# Nanobody mutations against a Desmospora iron-sulfur cluster assembly protein

Target, the iron-sulfur cluster assembly protein from Desmospora: MEVIIEPNTHQRLMECRPTTDAALRLAALHEGCGCGATLLYEMNWDLPQPDDLRQEVGSITVVVDRESALYFDSTLQVEHLPDANGFSLKSANQIYLSNTAL

Starting nanobody, numbered sequentially along its chain: QVQLVESGGGLVQAGGSLRLSCAASGRTSSIYAMGWFRQAQGKEREFVATIRILSGRTYYTNSVKGRFTISRDDATNTVYLQMNSLKPEDTAIYYCAAATRGNSYPELLEEKVDYWGQGTQVTVSS

Predicted complex (target, then binder):
């Protein structure tokens, strides 16, 4: 899995990162009873975990747990949306998050 | 290794408010999330609310959305549950919970909680 972060987006992520140890977690969570019908996608600051898949993008560590990785395409893009005051997460095939605050 | 101490429980009339506190002490640096569960007499313990420590994201069980607010004081490792518009069905023992790892769900899962408080009784009279 590869995560692409352009320089301007990288700068905005650095500005809102709560601590230097924080990683950017990409997650696909089961909504409700876990019946598998709906996923809740998230992008959050989190502490790295031992079994995470990790990628360093400049000074940002991106982490994905192994279960969530099954729900993401191989190449992902994180973008800052200045007008929306948030960030998006998408691939060539899918928008996972159209706008989320960090 | 981590100790959780709840406070703020008590007796309140329906429509009233209470604020619960949970102070975490010990090796708190690896706590992923803190939250609250509750157990009414004769029922299974159920998830109420959680806050992710680093991101500040919150999640609530449906029956408390709009009435309860979970928050955290960054400086003191203390989590609060502001309970407004209380109903008799909110009567329960409320437990503070902490987890050191995430799971595949937005809420805390009882089986994934690493640390529990002793519980504090909330009683809402009609």
């Amino acid at each position: 899995m590869e995560v692409i972060i352009e320089p301007n987006t990288h700068q905005r992520l650095m500005e809102c990162r709560p601590t230097t140890d924080a990683a950017l977690r990409l997650a696909a969570l089961h909504e409700g009873c876990g019946c598998g019908a709906t996923l809740l996608y998230e992008m959050n600051w989190d502490l790295p975990q031992p079994d995470d898949l990790r990628q360093e993008v400049g000074s940002i560590t991106v982490v994905v747990d192994r279960e969530s990785a099954l729900y993401f395409d191989s190449t992902l893009q994180v973008e800052h949306l200045p007008d929306a005051n948030g960030f998006s997460l998408k691939s060539a095939n899918q928008i996972y998050l159209s706008n989320t605050a960090l | 290794q981590v100790q959780l101490v709840e406070s703020g429980g008590g007796l309140v009339q329906a429509g009233g408010s209470l604020r619960l506190s949970c102070a975490a002490s010990g090796r708190t640096s690896s706590i992923y999330a803190m939250g609250w569960f509750r157990q009414a007499q004769g029922k299974e313990r159920e998830f109420v609310a959680t806050i992710r420590i680093l991101s500040g994201r919150t999640y609530y069980t449906n029956s408390v959305k709009g009435r309860f607010t979970i928050s955290r004081d960054d400086a003191t490792n203390t989590v609060y549950l502001q309970m407004n518009s209380l109903k008799p069905e909110d009567t329960a023992i409320y437990y503070c919970a902490a987890a050191t790892r995430g799971n595949s769900y937005p809420e805390l899962l009882e089986e994934k909680v690493d640390y529990w408080g002793q519980g504090t009784q909330v009683t809402v009279s009609s």

All structures and binding outcomes here come from a prediction model, not from measurement.

## Variant 1: S29P, Y32L, Y59A

In CDR1, Ser29 grazes the target's Leu47 and Tyr32 rests on its Asp46, while Tyr59 in CDR2 hydrogen-bonds to its Glu42. What happens when all three change?

Prediction: Computed binding goes down sharply, with no reliable placement of the nanobody. Losing the tyrosine contacts or stiffening CDR1 could each contribute. The starting design remains the template, the base for further mutations.

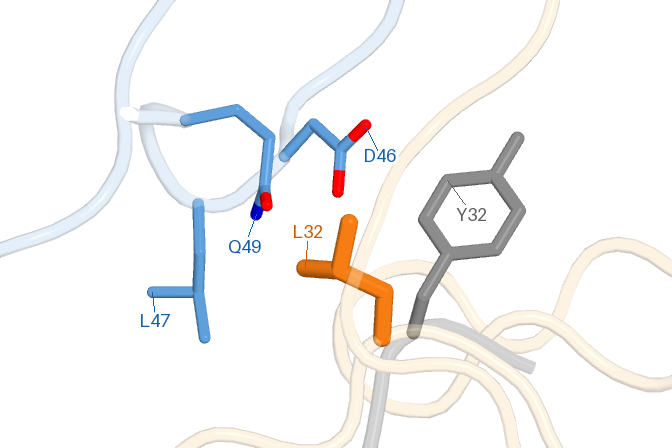
Y32L beside the target's Asp46, Leu47 and Gln49, with the old side chain gray, the new one orange and target residues blue. Dashes in these pictures mark polar contacts in a single prediction; only those that persist from model to model count as bonds in the text.

## Variant 2: L54F

Leu54 in CDR2 lies against the target's Pro18, Ala22, Trp45, Asp46 and Leu47, a largely nonpolar patch. How does an aromatic ring fare here?

Prediction: The mutation is expected to hurt and is not kept. Phe54 misses Pro18, and the binder's Arg57 gains a salt bridge to the target's Glu42 but loses hydrogen bonds to its Asn44 and Thr100. The ring may displace the loop in this template.

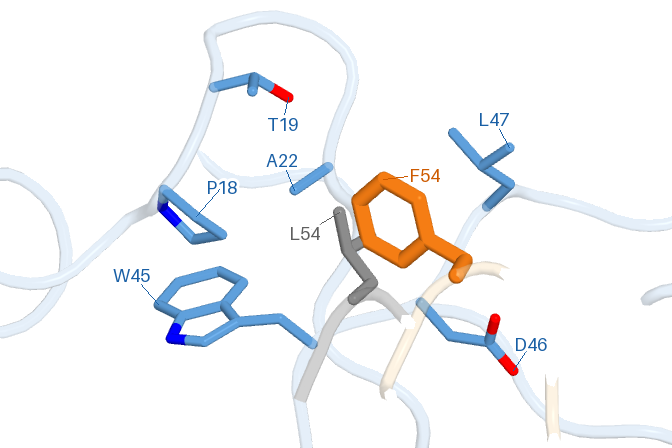
L54F among the target's Pro18, Ala22, Trp45 and Leu47.

## Variant 3: R57Y, Y105F, P106N

Arg57 in CDR2 hydrogen-bonds to the target's Asn44, Thr100 and Ala101 backbone. In CDR3, Tyr105 lies against the target's His30, and Pro106 against its Leu29 and Leu40. What do these mutations do together?

Prediction: This is expected to be a much weaker binder, without a dependable docked structure. Losing arginine's hydrogen bonds or putting polar asparagine beside leucines could be responsible.

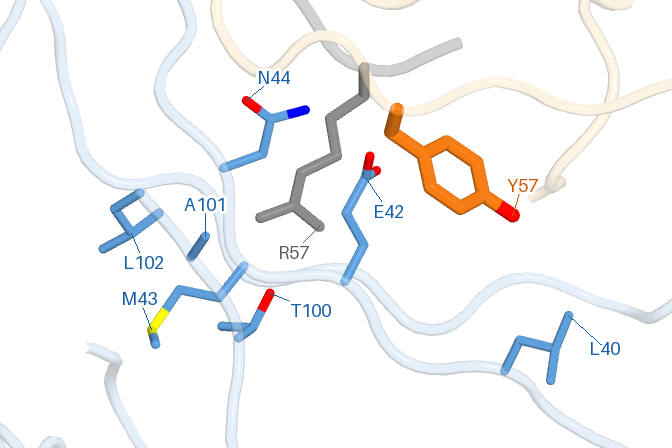
R57Y near the target's Glu42, Asn44, Thr100 and Ala101.

## Variant 4: R52P

Arg52 in CDR2 forms a salt bridge with the target's Glu42. What does proline do in its place?

Prediction: The mutation is computed to be strongly unfavorable, and the binding arrangement becomes uncertain. Proline removes both the charge and a backbone NH, so it may distort CDR2 as well as break the bridge.

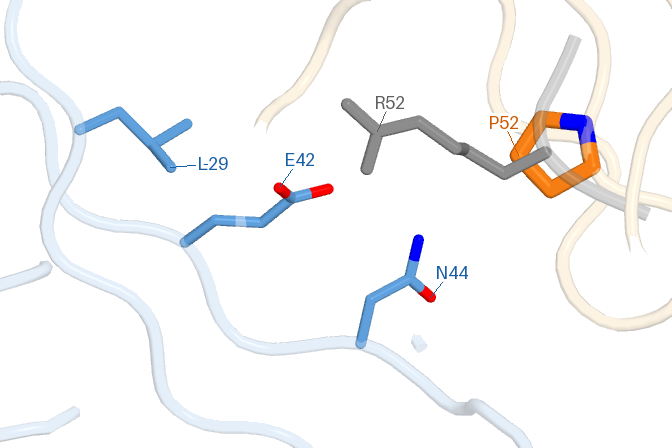
R52P near the target's Leu29, Glu42 and Asn44.

## Variant 5: G102Y, N103S, P106A

In CDR3, Gly102 has no consistent partner, Asn103 brushes the target's Leu29, and Pro106 touches its Leu29 and Leu40. How does the altered loop fare?

Prediction: Computed binding goes up, and this variant becomes the template. Tyr102 lies against the target's Arg25, Gln49 and Asp65, hydrogen-bonding to the last, while Ser103 still only brushes Leu29. Ala106 touches the target's Leu29 and Glu31 and forms a backbone hydrogen bond with its His30, plausibly using the NH that proline lacks. The binder's Tyr59 also settles against the target's Leu40 and Glu42. The gain cannot be assigned to one mutation.

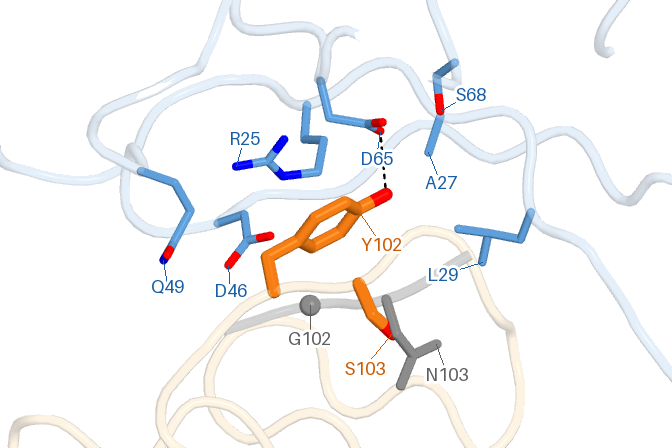
G102Y and N103S near the target's Arg25, Leu29, Gln49 and Asp65.

## Variant 6: S55T

Ser55 in CDR2 sits against the target's Asn44. What difference does one added methyl group make?

Prediction: It is expected to hurt greatly, leaving no trustworthy model of the complex. A branched side chain might crowd the loop, but this modest contact does not explain so large an effect.

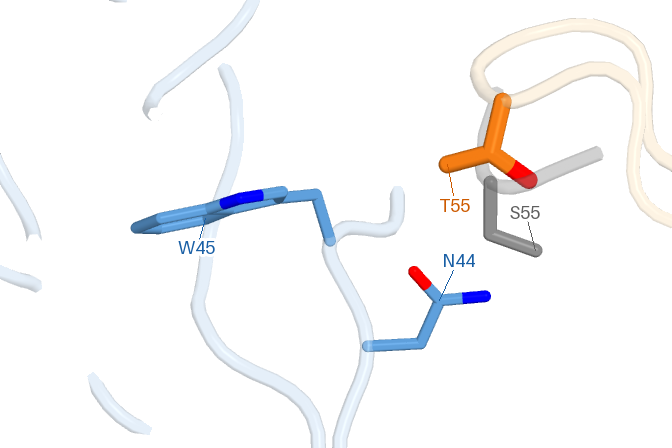
S55T beside the target's Asn44 and Trp45.

## Variant 7: Y105K

Tyr105 in CDR3 leans on the target's His30. How does a flexible, charged side chain compare?

Prediction: The variant is expected to be a weaker binder and is set aside. Lys105 still reaches His30, though the binder's Tyr59 loses the target's Leu40. A flat ring probably suits the histidine better than a lysine chain does.

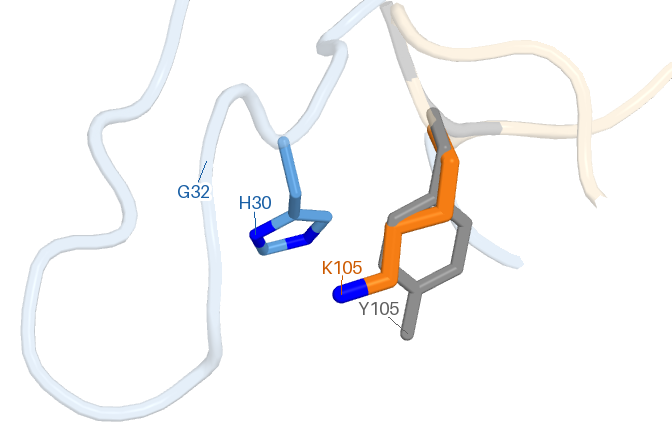
Y105K near the target's His30 and Gly32.

## Variant 8: L54F

With the altered CDR3 in place, Leu54 touches the target's Pro18, Trp45, Asp46 and Leu47. What does phenylalanine do in this setting?

Prediction: Here it is computed to be favorable, and the variant becomes the template. Phe54 keeps those partners and adds the target's Ala22. The binder's Tyr32 gains a hydrogen bond to the target's Asp46, and Tyr59 reaches its Leu29. Arg57 again loses the target's Thr100 but, unlike in variant 2, stays bonded to its Asn44. The new CDR3 may seat the nanobody so that the ring fits without disturbing its neighbors.

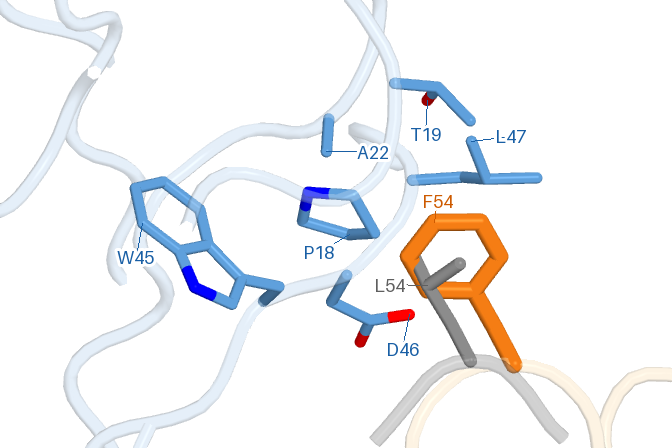
L54F beside the target's Pro18, Ala22, Trp45, Asp46 and Leu47.

## Variant 9: F54W, Y102D, S104E

Phe54 covers the target's Trp45 patch, Tyr102 bonds to its Asp65, and Ser104 in CDR3 bonds to its Glu67 and His30 backbone. What follows from a larger ring and two acids?

Prediction: Computed binding falls steeply, and the nanobody finds no convincing position. The new acids may be repelled by the target's Asp65 and Glu67, and tryptophan may be too large, but these effects cannot be separated.

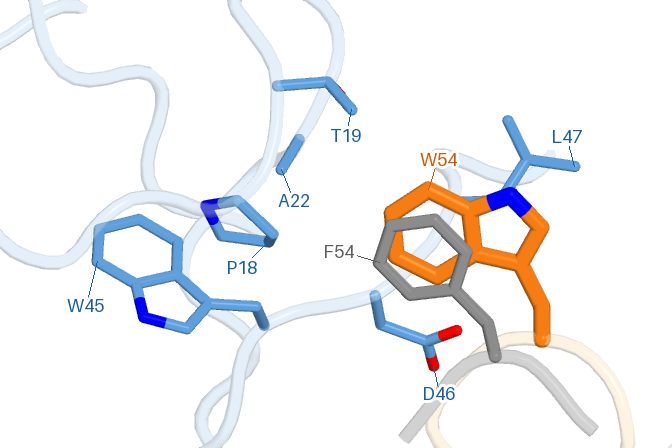
F54W among the target's Pro18, Ala22, Trp45 and Leu47.

## Variant 10: Y32P

Tyr32 in CDR1 rests on the target's Asp46 and hydrogen-bonds to it. How does proline compare?

Prediction: The mutation is expected to hurt, so Tyr32 stays. Pro32 only skims the target's Gln49, and the binder's Tyr102 loses its bond to the target's Asp65. Proline probably lacks both the reach and the hydrogen-bond donor to engage Asp46.

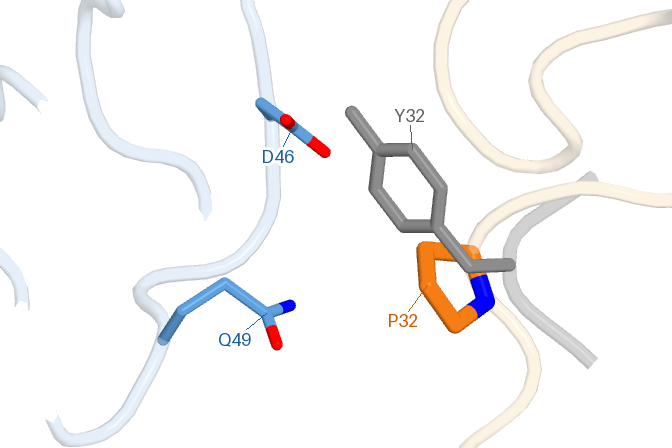
Y32P near the target's Asp46 and Gln49.

## Variant 11: Y59K, Y102S, S103L

Tyr59 touches the target's Leu29 and Leu40 and bonds to its Glu42. Tyr102 spans the target's Arg25, Gln49 and Asp65, while Ser103 grazes its Leu29. What is the combined effect of replacing them?

Prediction: The combination is computed to be highly unfavorable, with no credible bound structure. Removing two well-connected rings is a plausible cause, although Leu103 could also contribute.

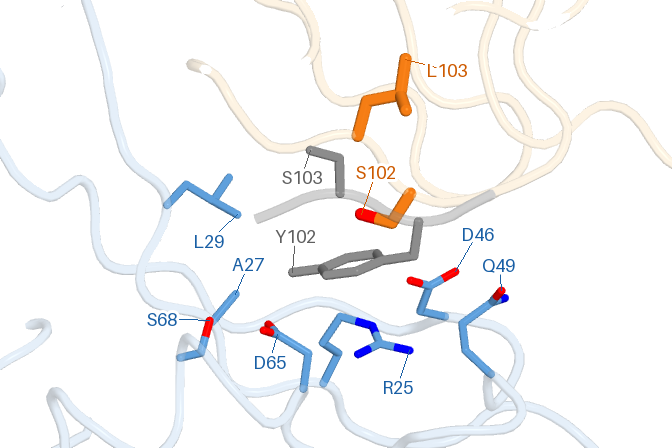
Y102S and S103L laid onto the template's pose, near the target's Arg25, Leu29, Gln49 and Asp65.

## Variant 12: A106L

Ala106 touches the target's Leu29 and Glu31 and bonds to its His30 through the backbone. What does a longer nonpolar side chain change?

Prediction: Computed binding is about level, and the template keeps Ala106. Leu106 preserves the backbone bond and adds contact with the target's His30 and Leu40. The binder's Tyr59, however, leaves the target's Leu29 and Leu40 and bonds to its Glu31, so gains and losses may cancel.

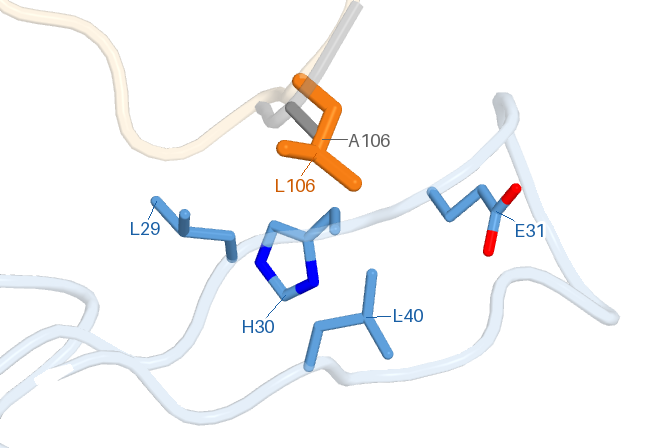
A106L beside the target's Leu29, His30, Glu31 and Leu40.

## Variant 13: Y32N, R57V, S104R

Tyr32 hydrogen-bonds to the target's Asp46, Arg57 to its Asn44, and Ser104 to its Glu67 and His30 backbone. What comes of shortening the first two and lengthening the third?

Prediction: The result is expected to be a weaker binder and is not adopted. Arg104 keeps the His30 bond, forms a salt bridge with Glu67 and bonds to the target's Ala28 backbone. But Asn32 and Val57 make only glancing contact, and Tyr102 loses its bond to the target's Asp65. These losses may outweigh any benefit from Arg104.

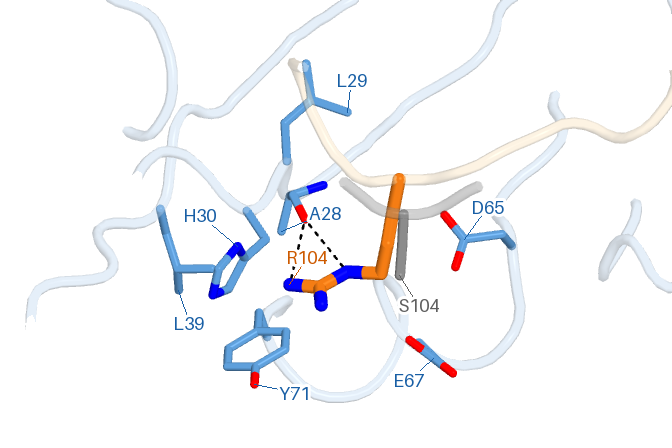
S104R near the target's Ala28, His30 and Glu67.

## Variant 14: Y105W

Tyr105 lies against the target's His30. How does a larger aromatic side chain fare?

Prediction: The mutation is computed to be roughly neutral, and Tyr105 stays. Trp105 keeps His30 and reaches the target's Ala37, while the binder's Glu107 bonds to the target's Cys33 backbone. Either ring seems adequate, and the extra contacts bring no clear gain.

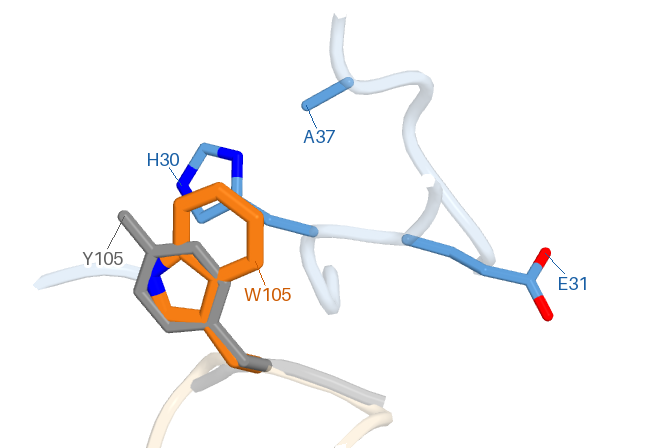
Y105W beside the target's His30, Glu31 and Ala37.

## Variant 15: F54R, Y59W, Y102F

Phe54 fills the target's Trp45 patch, while Tyr59 and Tyr102 hydrogen-bond to its Glu42 and Asp65, respectively. What happens when all three rings are exchanged?

Prediction: Together the mutations are expected to hurt badly. Arg54 scarcely meets the patch, and Trp59 shifts to the target's Glu31, away from its leucines and Glu42. Phe102 keeps its neighbors and adds the target's Ala27, but has no hydroxyl for Asp65. Each loss could contribute.

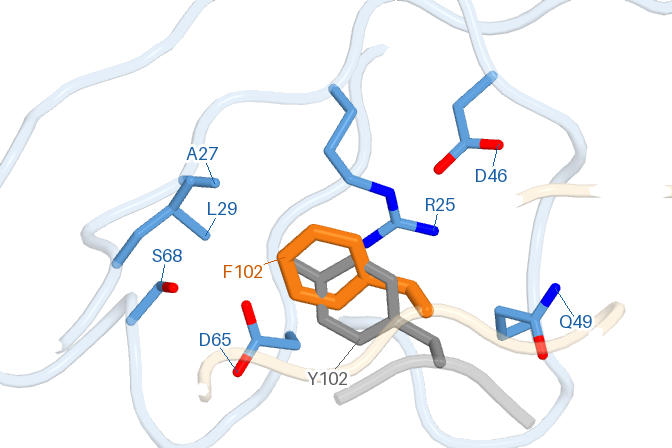
Y102F near the target's Arg25, Ala27, Gln49 and Asp65.

## Variant 16: F54A

Phe54 contacts the target's Pro18, Ala22, Trp45, Asp46 and Leu47. What is the effect of trimming it to a methyl group?

Prediction: Computed binding goes down by a large margin. Ala54 retains only Leu47, and the binder's Tyr59 loses its hydrogen bond to the target's Glu42. A bulky side chain here probably both covers the patch and steadies the rest of CDR2.

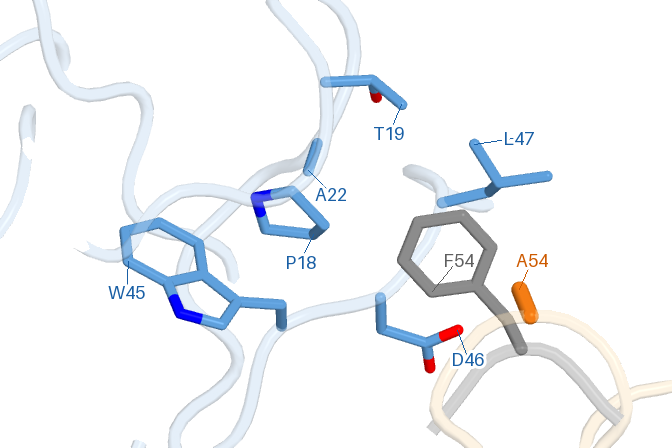
F54A facing the target's Pro18, Ala22, Trp45 and Leu47.

## Variant 17: F54L, Y102L, S104M

Phe54 sits in the target's Trp45 patch, Tyr102 bonds to its Asp65, and Ser104 to its Glu67. How do nonpolar, nonaromatic replacements perform?

Prediction: This variant is expected to be a far weaker binder. Leu54 keeps the same partners, but Leu102 loses the target's Gln49 and the Asp65 bond. Met104 retains the backbone bond to the target's His30 and touches Asp65 and Glu67 without bonding to either. Leaving these acids without donors may be costly, though no mutation is isolated.

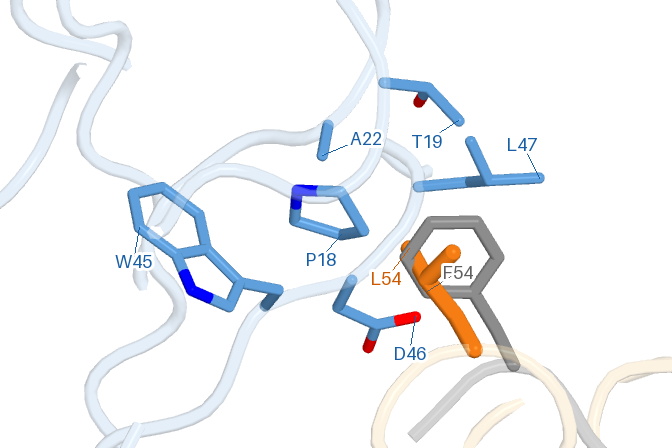
F54L among the target's Pro18, Ala22, Trp45 and Leu47.

## Variant 18: Y102V

Tyr102 lies across the target's Arg25, Gln49 and Asp65, with a hydrogen bond to Asp65. What does valine do as the only change?

Prediction: It is computed to be unfavorable. Val102 keeps Arg25 and Gln49 but loses Asp65 entirely, which suggests that tyrosine's reach and hydroxyl contributed to the gain in variant 5.

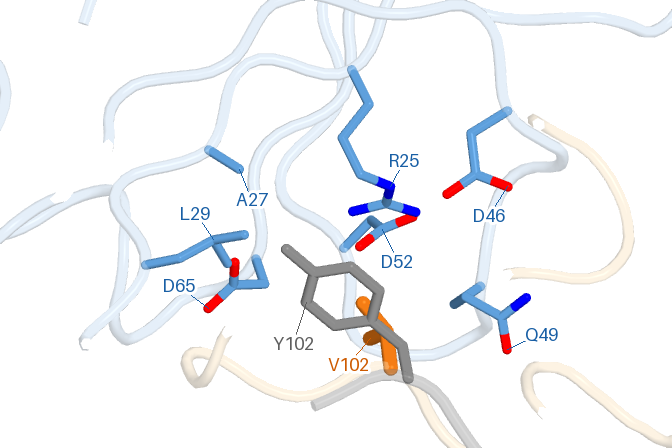
Y102V near the target's Arg25, Gln49 and Asp65.

## Variant 19: F54S

Phe54 spans the target's patch from Pro18 to Leu47. How does a small polar residue fare there?

Prediction: Serine is expected to hurt, though less than alanine. Ser54 loses the target's Pro18, Ala22 and Trp45 but hydrogen-bonds to its Asp46 and Leu47 backbone. These bonds may partly offset the lost nonpolar contact.

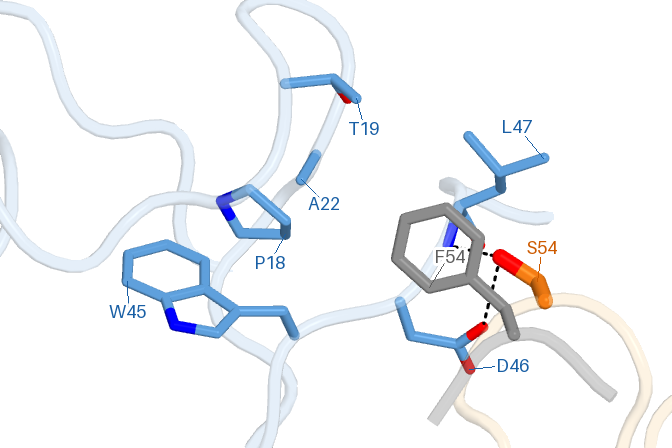
F54S near the target's Trp45, Asp46 and Leu47.

## The final design and what the target favors

The best design overall is variant 8, carrying L54F, G102Y, N103S and P106A. It is expected to be a much stronger binder than the starting nanobody, and its interface is modelled with confidence.

Final sequence: QVQLVESGGGLVQAGGSLRLSCAASGRTSSIYAMGWFRQAQGKEREFVATIRIFSGRTYYTNSVKGRFTISRDDATNTVYLQMNSLKPEDTAIYYCAAATRYSSYAELLEEKVDYWGQGTQVTVSS

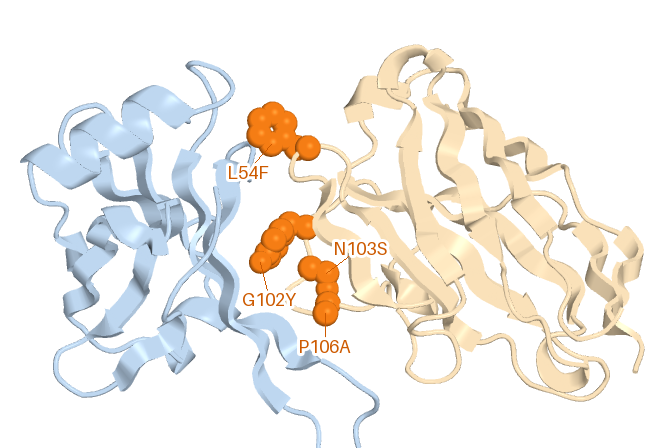
The final complex, with the target pale blue, the binder pale orange and side chains that differ from the start shown as orange spheres.

The predictions favor a bulky nonpolar side chain at binder position 54, against the target's Pro18, Ala22, Trp45 and Leu47. Phenylalanine is preferred to leucine only with the altered CDR3. They also favor tyrosines at 32, 59 and 102, whose rings supply surface contact while they hydrogen-bond to the target's Asp46, Glu42 and Asp65. Arg57 adds a bond to the target's Asn44, though its role and that of Tyr59 are never tested alone.

In CDR3, binder positions 104 and 106 hold the target's His30 through backbone hydrogen bonds. The favored design has serine at 104 to engage the target's Glu67, an aromatic ring at 105, and alanine at 106, where leucine does about as well.

The predictions argue against small residues at 54, proline at 32 or 52, threonine at 55, valine at 102 and lysine at 105. Acidic or nonpolar side chains facing the target's Asp65 and Glu67 also look risky, although that evidence comes mostly from combined mutations.